Researcher: The target is a plasmid stabilization protein from Pseudomonadota: MNYEFLPEAEAEYLEAIRFYQDKQNRLGALLIDDFERAVNLIVQKPETWRMVHPAGVRRIGLSHFPYSVFYRNSAGRILITAFAHHRRRPGYWLSRV

The starting nanobody, numbered sequentially along its chain, is: EVQLVESGGGLVQAGGSLRLSCAASGFTVSGKYMTWYRQAPGKEREWVAAISTGGSTNYADSVKGRFTISRDNSKNTVYLQMNSLKPEDTAVYYCNVILRPRGKRYGSYWGQGTQVTVSS

Predicted starting complex, target first:
């Protein structure tokens, strides 16, 4: 296993999948594909993406959907701290750090 | 292997009630994000009801107050109680789970569906 979610971040991801799957089944699958592409990039080079908090939180945007993945690299383990729609208030996830 | 089997559909007169069941195997329903969808002939599939990982429930506006989603962890089953049924509720009803099997990516898994027919 190359990554884990905080519970709050997993809930955000699952709700996003449901939202797009409700519109069309293909959109839910495409969101999952876009997320997995982003996570594979994180796992391969975890220090490449912009740091957005001194506690080591970094951010990568999805290619096709208006979401960003916020994560930390702790001892070689990737912890996803937020799956955030771009319209969410910046830093709403800070209490999770 | 993740499997979902819906049952409990049938023919019912308007105003009647049915309870649909979604029996799960290959995973436990406890703490899973599970959803009911429906698809009428010639129409696109639509979301009906969901139960979140934390147990919160949400409903489509067209079914609020009439349908209830619940789960019974001891039977590894999710239910859809449908009351005050209308002819517009006629559809094939599908159960869905979004989960990450061990060592795999997240996936969306569907049952084969159960037919509900509401006569006027």
């Amino acid at each position: 296993m190359n990554y884990e979610f905080l519970p709050e971040a997993e809930a955000e991801y699952l709700e996003a999948i449901r939202f797009y799957q409700d519109k069309q089944n293909r959109l839910g699958a495409l969101l999952i594909d876009d997320f997995e592409r982003a996570v594979n990039l994180i796992v391969q080079k975890p220090e490449t993406w912009r740091m957005v908090h001194p506690a080591g939180v970094r951010r990568i945007g999805l290619s096709h959907f208006p979401y960003s993945v916020f994560y930390r690299n702790s001892a070689g383990r990737i912890l996803i701290t937020a799956f955030a729609h771009h319209r969410r208030r910046p830093g709403y996830w800070l209490s999770r750090v | 292997e993740v499997q979902l089997v819906e049952s409990g559909g049938g023919l019912v007169q308007a105003g009647g009630s049915l309870r649909l069941s979604c029996a799960a195997s290959g995973f436990t329903v406890s703490g899973k994000y599970m959803t009911w969808y429906r698809q009428a002939p010639g129409k696109e599939r639509e979301w009906v009801a969901a139960i979140s990982t934390g147990g919160s429930t949400n409903y489509a506006d067209s079914v609020k107050g009439r349908f209830t989603i619940s789960r019974d962890n001891s039977k590894n089953t999710v239910y859809l109680q449908m009351n005050s049924l209308k002819p517009e509720d006629t559809a094939v009803y599908y159960c869905n789970v979004i989960l990450r099997p061990r060592g795999k990516r997240y996936g969306s898994y569907w049952g084969q569906g159960t037919q509900v027919t509401v006569s006027s």

Modeller: Every structure and outcome here is computed, with no measured affinity behind it.

Researcher: The first trial is T35→W + Y106→T. Binder T35, in CDR1, grazes target R18, while Y106, in CDR3, rests against target F5, Y13 and L14 and hydrogen-bonds to E10. Should this enhance or reduce affinity?

Modeller: It is expected to reduce it sharply, with no reliable pose. Threonine probably cannot fill the tyrosine's aromatic niche, though the bulky tryptophan could also be responsible.

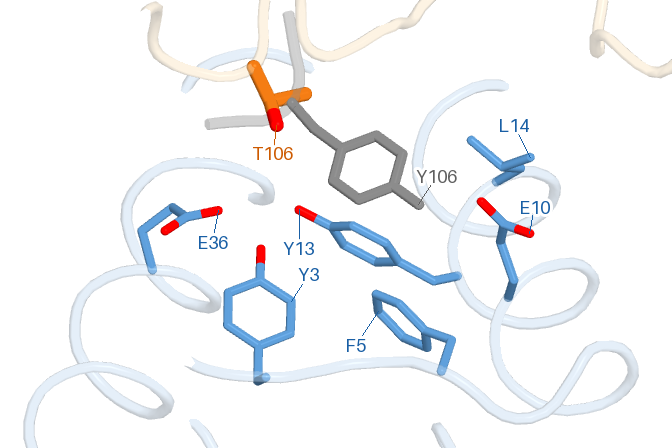
Y106→T overlaid on the earlier pose near target F5, E10 and Y13, with the old side chain gray, the new one orange and target residues blue. Dashes in these pictures mark polar contacts in a single prediction; only those that persist from model to model count as bonds in the text.

Researcher: What happens to binding with Y33→F + G103→R + S108→F? Y33, in CDR1, touches target L14 and R18 and hydrogen-bonds to E15. In CDR3, G103 has no steady partner and S108 hydrogen-bonds to target Q21.

Modeller: It likely goes down. R103 forms a salt bridge with target E4, and F108 meets target I17, Q21, G28 and I32. F33 keeps its packing but loses its hydrogen bond, and binder Y37, N96 and position 108 lose theirs to target Q21. Those losses may outweigh the gains.

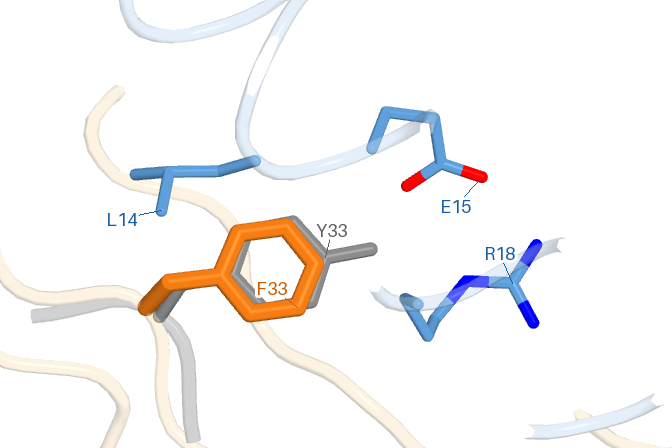
Y33→F beside target L14, E15 and R18.

Researcher: I'm deciding whether to order Y33→F + R105→K + Y106→A. R105, in CDR3, pairs with target D33 and touches E36. Is this better or worse than the template, our best design so far?

Modeller: Predicted to be far worse, without a dependable pose. Alanine removes the ring that lies against target F5 and Y13, my main suspect among the three changes.

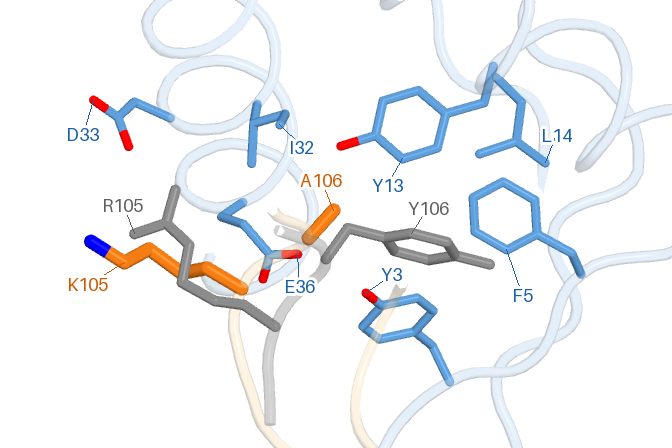
Y106→A and R105→K overlaid on the earlier pose near target Y13, D33 and E36.

Researcher: Is T53→N + G103→R + S108→F expected to enhance or reduce affinity? T53, in CDR2, only brushes target L14.

Modeller: Expected to enhance it, so this becomes the template. N53 lies against target A11 and L14, R103 pairs with target E4, and F108 covers target I17, Q21, G28 and I32. The hydrogen bonds to Q21 disappear again, so that loss is affordable. The difference from the second trial lies in gaining N53, keeping Y33, or both.

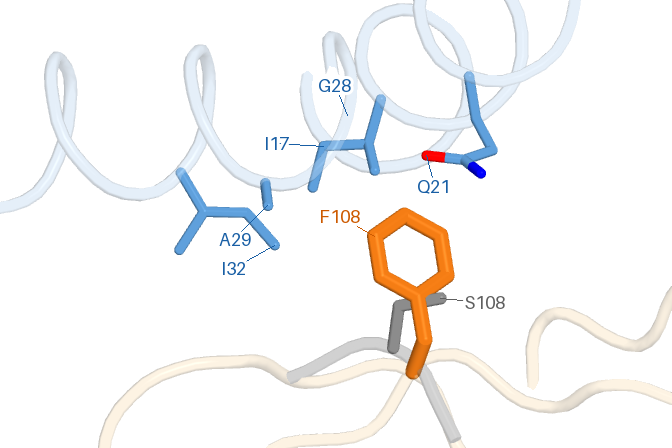
S108→F among target I17, Q21, G28 and I32.

Researcher: What happens with Y33→V + I98→L + R100→F? In CDR3, I98 sits on target L14 and I17, and R100 lies against target Y3, hydrogen-bonding to its backbone.

Modeller: Binding likely falls steeply, and no convincing pose emerges. Phenylalanine cannot donate arginine's hydrogen bond, and valine offers the target helix less surface than Y33. Either could matter, as could leucine's different branching.

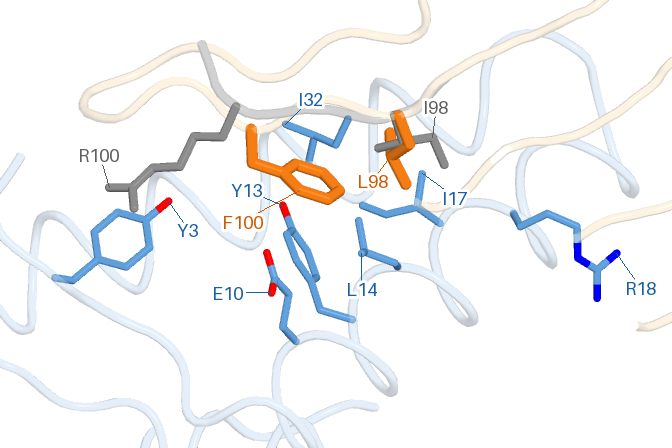
R100→F and I98→L overlaid on the earlier pose near target Y3, L14 and I17.

Researcher: Would Y33→F + I98→V + R105→K + F108→M be a better or worse order? In this template, R105 still bridges to target D33, and F108 covers the patch around target I32.

Modeller: Better; predicted binding improves, and all four changes carry forward. F33 stays on target L14, E15 and R18, V98 touches L14, I17 and I32, and M108 keeps Q21, G28 and I32. K105 touches E36 but loses the salt bridge. Binder Y106 leaves target L14, gaining Y3, F35 and a backbone hydrogen bond with E36. Slimmer side chains may let CDR3 settle differently, but no change is tested alone.

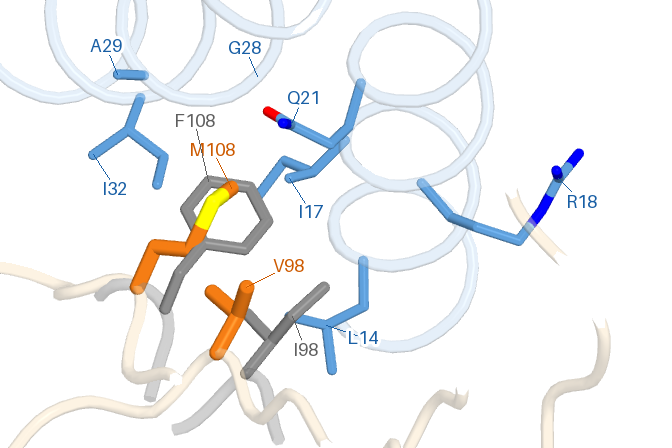
F108→M and I98→V near target L14, I17, Q21 and I32.

Researcher: Should F33→Y + K105→R + Y106→P raise or lower affinity? Y106 now lies among target Y3, F5, Y13 and F35, still bonded to E10.

Modeller: It is expected to lower it greatly, leaving no trustworthy pose. The first two changes restore residues that worked in earlier templates, which points to proline. It removes the aromatic ring and constrains the backbone.

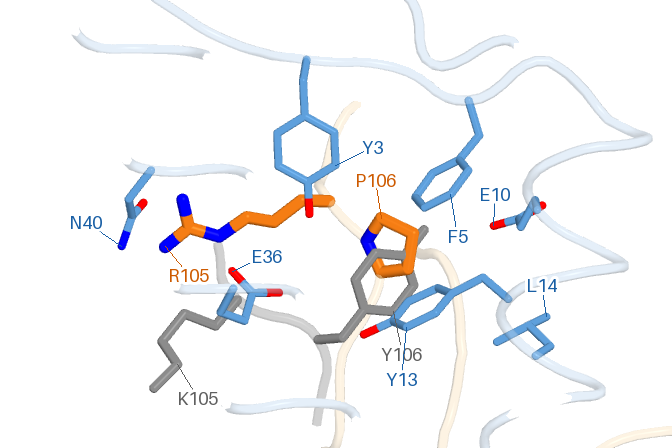
Y106→P and K105→R near target F5, E10, Y13 and E36.

Researcher: How does binding respond to N53→T + V98→I + Y106→L + M108→D? N53 now hydrogen-bonds to the backbone of target P7 and touches A11, while M108 rests on target Q21, G28 and I32.

Modeller: It likely drops a long way, and the pose is uncertain. Leucine lacks tyrosine's flat ring and hydroxyl, while aspartate brings charge to a largely nonpolar patch. Both are plausible costs.

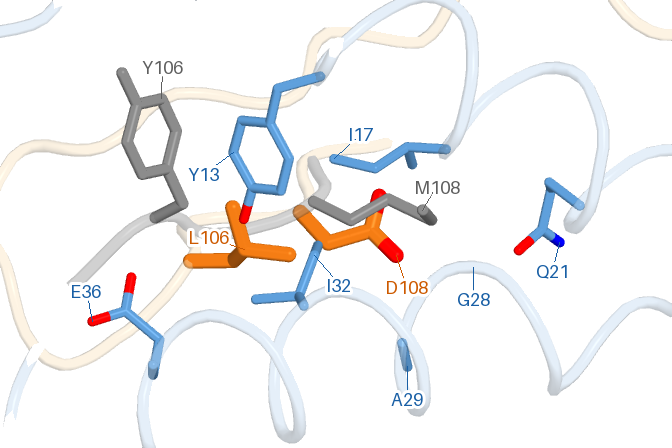
Y106→L and M108→D overlaid on the earlier pose near target Y13, Q21 and I32.

Researcher: I'm weighing R100→K + R103→S + K105→D. R100 hydrogen-bonds to target N2 and the Y3 backbone, R103 pairs with target E4, and K105 touches target E36. Better or worse?

Modeller: Much worse in the prediction, with no settled pose. Serine gives up the salt bridge, aspartate may repel target D33 and E36, and lysine has fewer hydrogen-bond donors than arginine. This acidic surface seems to prefer a positive loop.

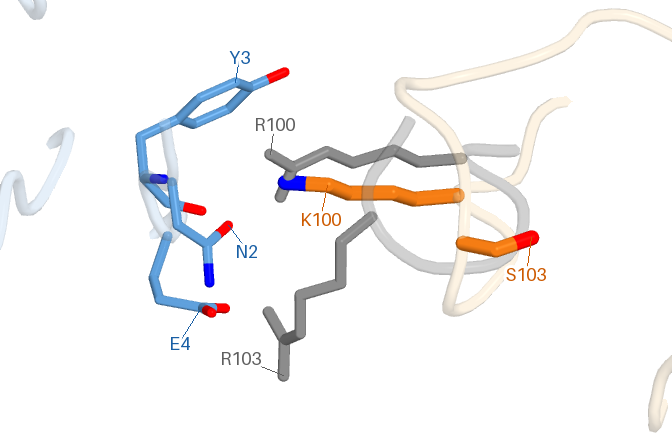
R100→K and R103→S overlaid on the earlier pose near target N2, Y3 and E4.

Researcher: Is A50→W + R100→T expected to enhance or reduce affinity? A50, in CDR2, hardly reaches target R18.

Modeller: Expected to reduce it heavily; the complex cannot be placed reliably. Threonine is probably too short for arginine's bonds to target N2 and Y3, and tryptophan may crowd R18.

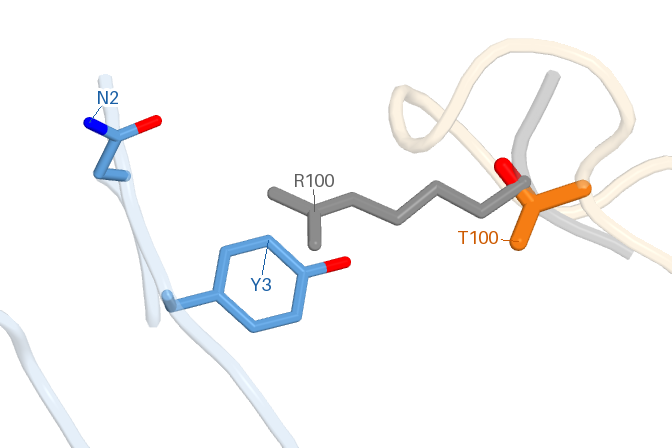
R100→T beside target N2 and Y3.

Researcher: What happens with A50→L + K105→R? The old residues touch target R18, only lightly, and E36, respectively.

Modeller: Binding likely goes up, and this is the new template. L50 sits against target R18, and R105 restores the salt bridge to target D33 while keeping E36, although binder Y106 loses target Y3. Leucine plausibly fills a gap and arginine improves charge pairing, but their shares cannot be separated.

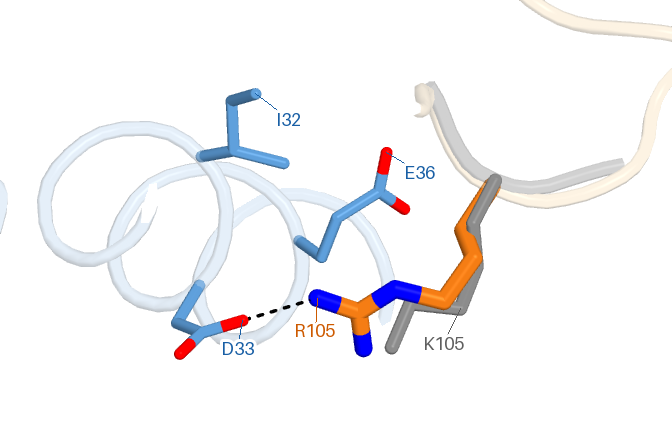
K105→R beside target I32, D33 and E36.

Researcher: Is V98→Y + R105→Y a better or worse order than that template? V98 nestles against target L14 and I17, and R105 bridges to target D33.

Modeller: Predicted to be far worse, with no credible pose. Tyrosine may be too large for valine's space, and at 105 it cannot make the salt bridge.

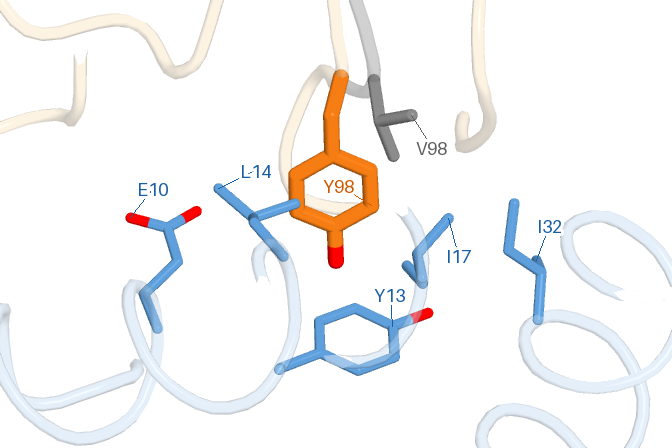
V98→Y overlaid on the earlier pose near target Y13, L14 and I17.

Researcher: Should L50→R + N53→D + R105→N + Y106→L enhance or reduce affinity? The old residues contact target R18, P7, D33 and the aromatic cluster, respectively.

Modeller: A large reduction is expected, and no firm pose remains. R50 would face the like charge of target R18, while CDR3 gives up both a salt bridge and its tyrosine. The blame could be shared.

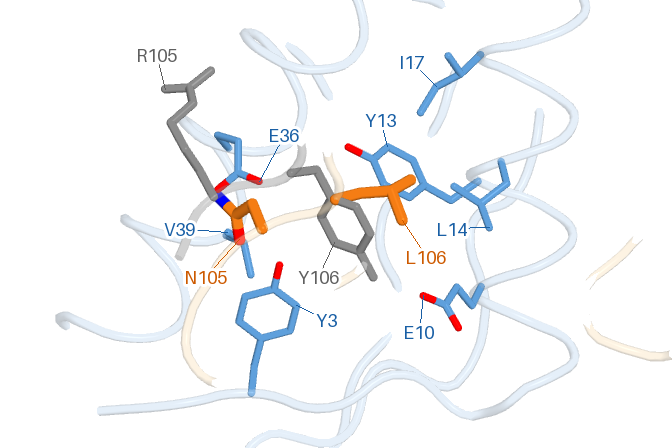
Y106→L and R105→N overlaid on the earlier pose near target E10, Y13 and E36.

Researcher: What does F33→W + N53→Y + R103→Y + Y106→E do to binding? F33 lies on target L14, E15 and R18, N53 bonds to P7, R103 pairs with E4, and Y106 bonds to E10.

Modeller: It likely plunges, again without a reliable pose. Glutamate would put negative charge among target aromatics and near E10. The lost E4 pairing and the added bulk may also hurt.

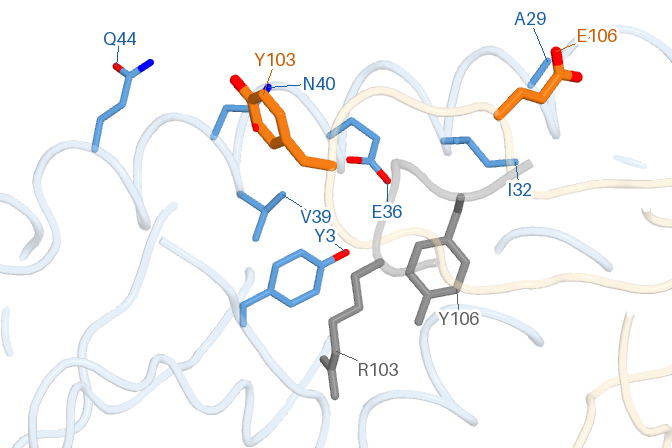
Y106→E and R103→Y overlaid on the earlier pose near target Y3, I32 and E36.

Researcher: I'm considering F33→Y + V98→I + R103→G + M108→F. All four restore earlier residues, at positions now facing target E15, I17, E4 and I32, respectively. Better or worse?

Modeller: Predicted binding is far worse, though a pose survives. Y33 hydrogen-bonds to target E15 and R18, I98 keeps L14 and I17, and F108 adds I17. However, G103 loses the salt bridge, and binder Y37, W47 and N53 lose contacts with target Q21, D22 and P7. Bulkier residues may shift the fit, so local gains can mislead.

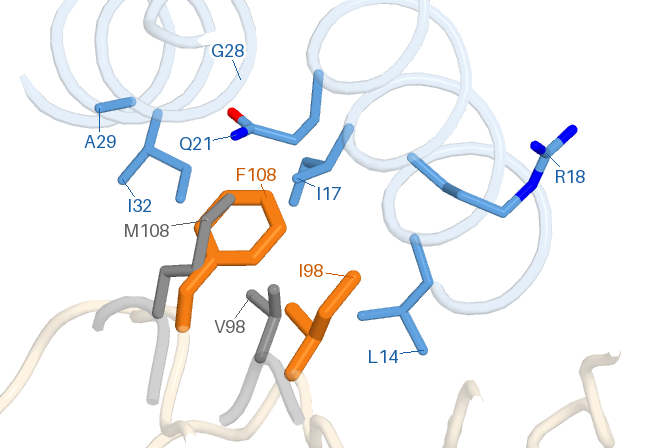
M108→F and V98→I near target L14, I17, Q21 and I32.

Researcher: Is V98→I + R105→Y + Y106→V expected to enhance or reduce affinity? These positions touch target L14 and I17, D33 and E36, and the aromatic cluster, respectively.

Modeller: Expected to reduce it greatly, with the pose unresolved. Earlier templates tolerate I98, so the likelier causes are the lost charge and valine's small size. A tyrosine next door evidently does not make up for Y106.

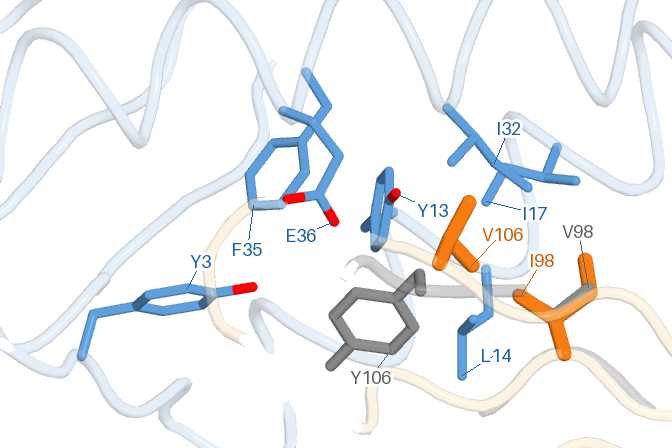
Y106→V and V98→I overlaid on the earlier pose near target Y13, L14 and F35.

Researcher: What happens with L50→R + R105→S + Y106→N? L50 leans on target R18, R105 pairs with D33, and Y106 lies against F5, Y13 and F35.

Modeller: Binding likely falls far, with no dependable pose. Short polar side chains probably replace neither the salt bridge nor the aromatic packing, and R50 may repel target R18.

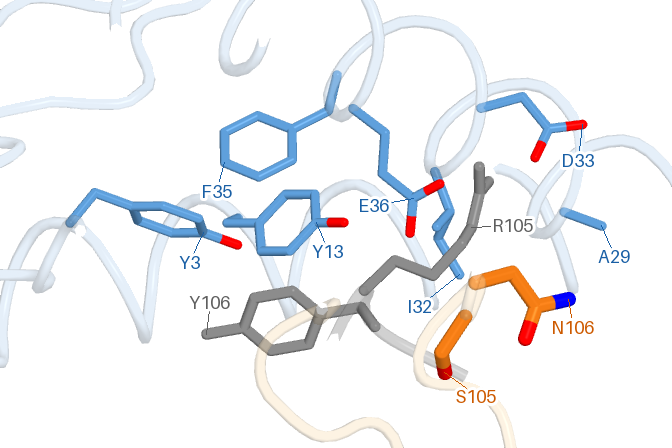
Y106→N and R105→S near target Y13, D33, F35 and E36.

Researcher: Which design is best overall?

Modeller: The template made by A50→L + K105→R, with a confident modelled interface and far better predicted binding than the start. It carries Y33→F + A50→L + T53→N + I98→V + G103→R + S108→M: EVQLVESGGGLVQAGGSLRLSCAASGFTVSGKFMTWYRQAPGKEREWVALISNGGSTNYADSVKGRFTISRDNSKNTVYLQMNSLKPEDTAVYYCNVVLRPRRKRYGMYWGQGTQVTVSS

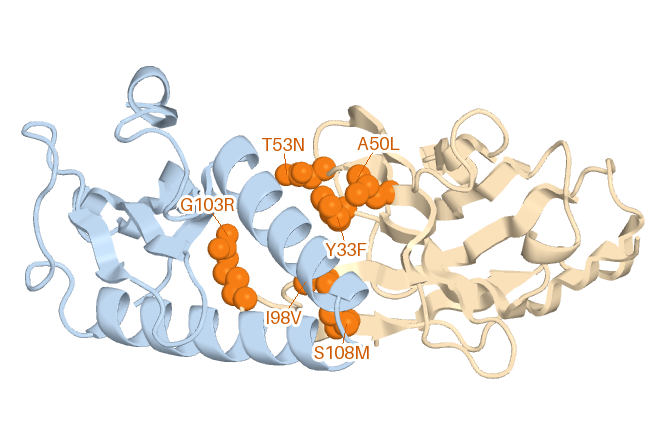
The final complex, with the target pale blue, the binder pale orange and side chains that differ from the start as orange spheres.

Researcher: What does this target want from a binder?

Modeller: The predictions favor tyrosine at binder position 106, against target F5, Y13 and F35 and bonded to E10. Every variant replacing it loses its pose, though always alongside other changes. The same holds for R100, which reaches target N2 and Y3. Arginines at 103 and 105 suit target E4 and D33, with lysine tolerated at 105.

Along the target helices, the predictions favor nonpolar packing from binder F33, L50, V98 and M108, with N53 bonding to the target P7 backbone and framework Y37, W47 and W110 contacting target Q21 and D22. They argue against acidic residues at 105, 106 or 108, arginine or tryptophan at 50, and tyrosine at 98, although each appears only in combination with other changes.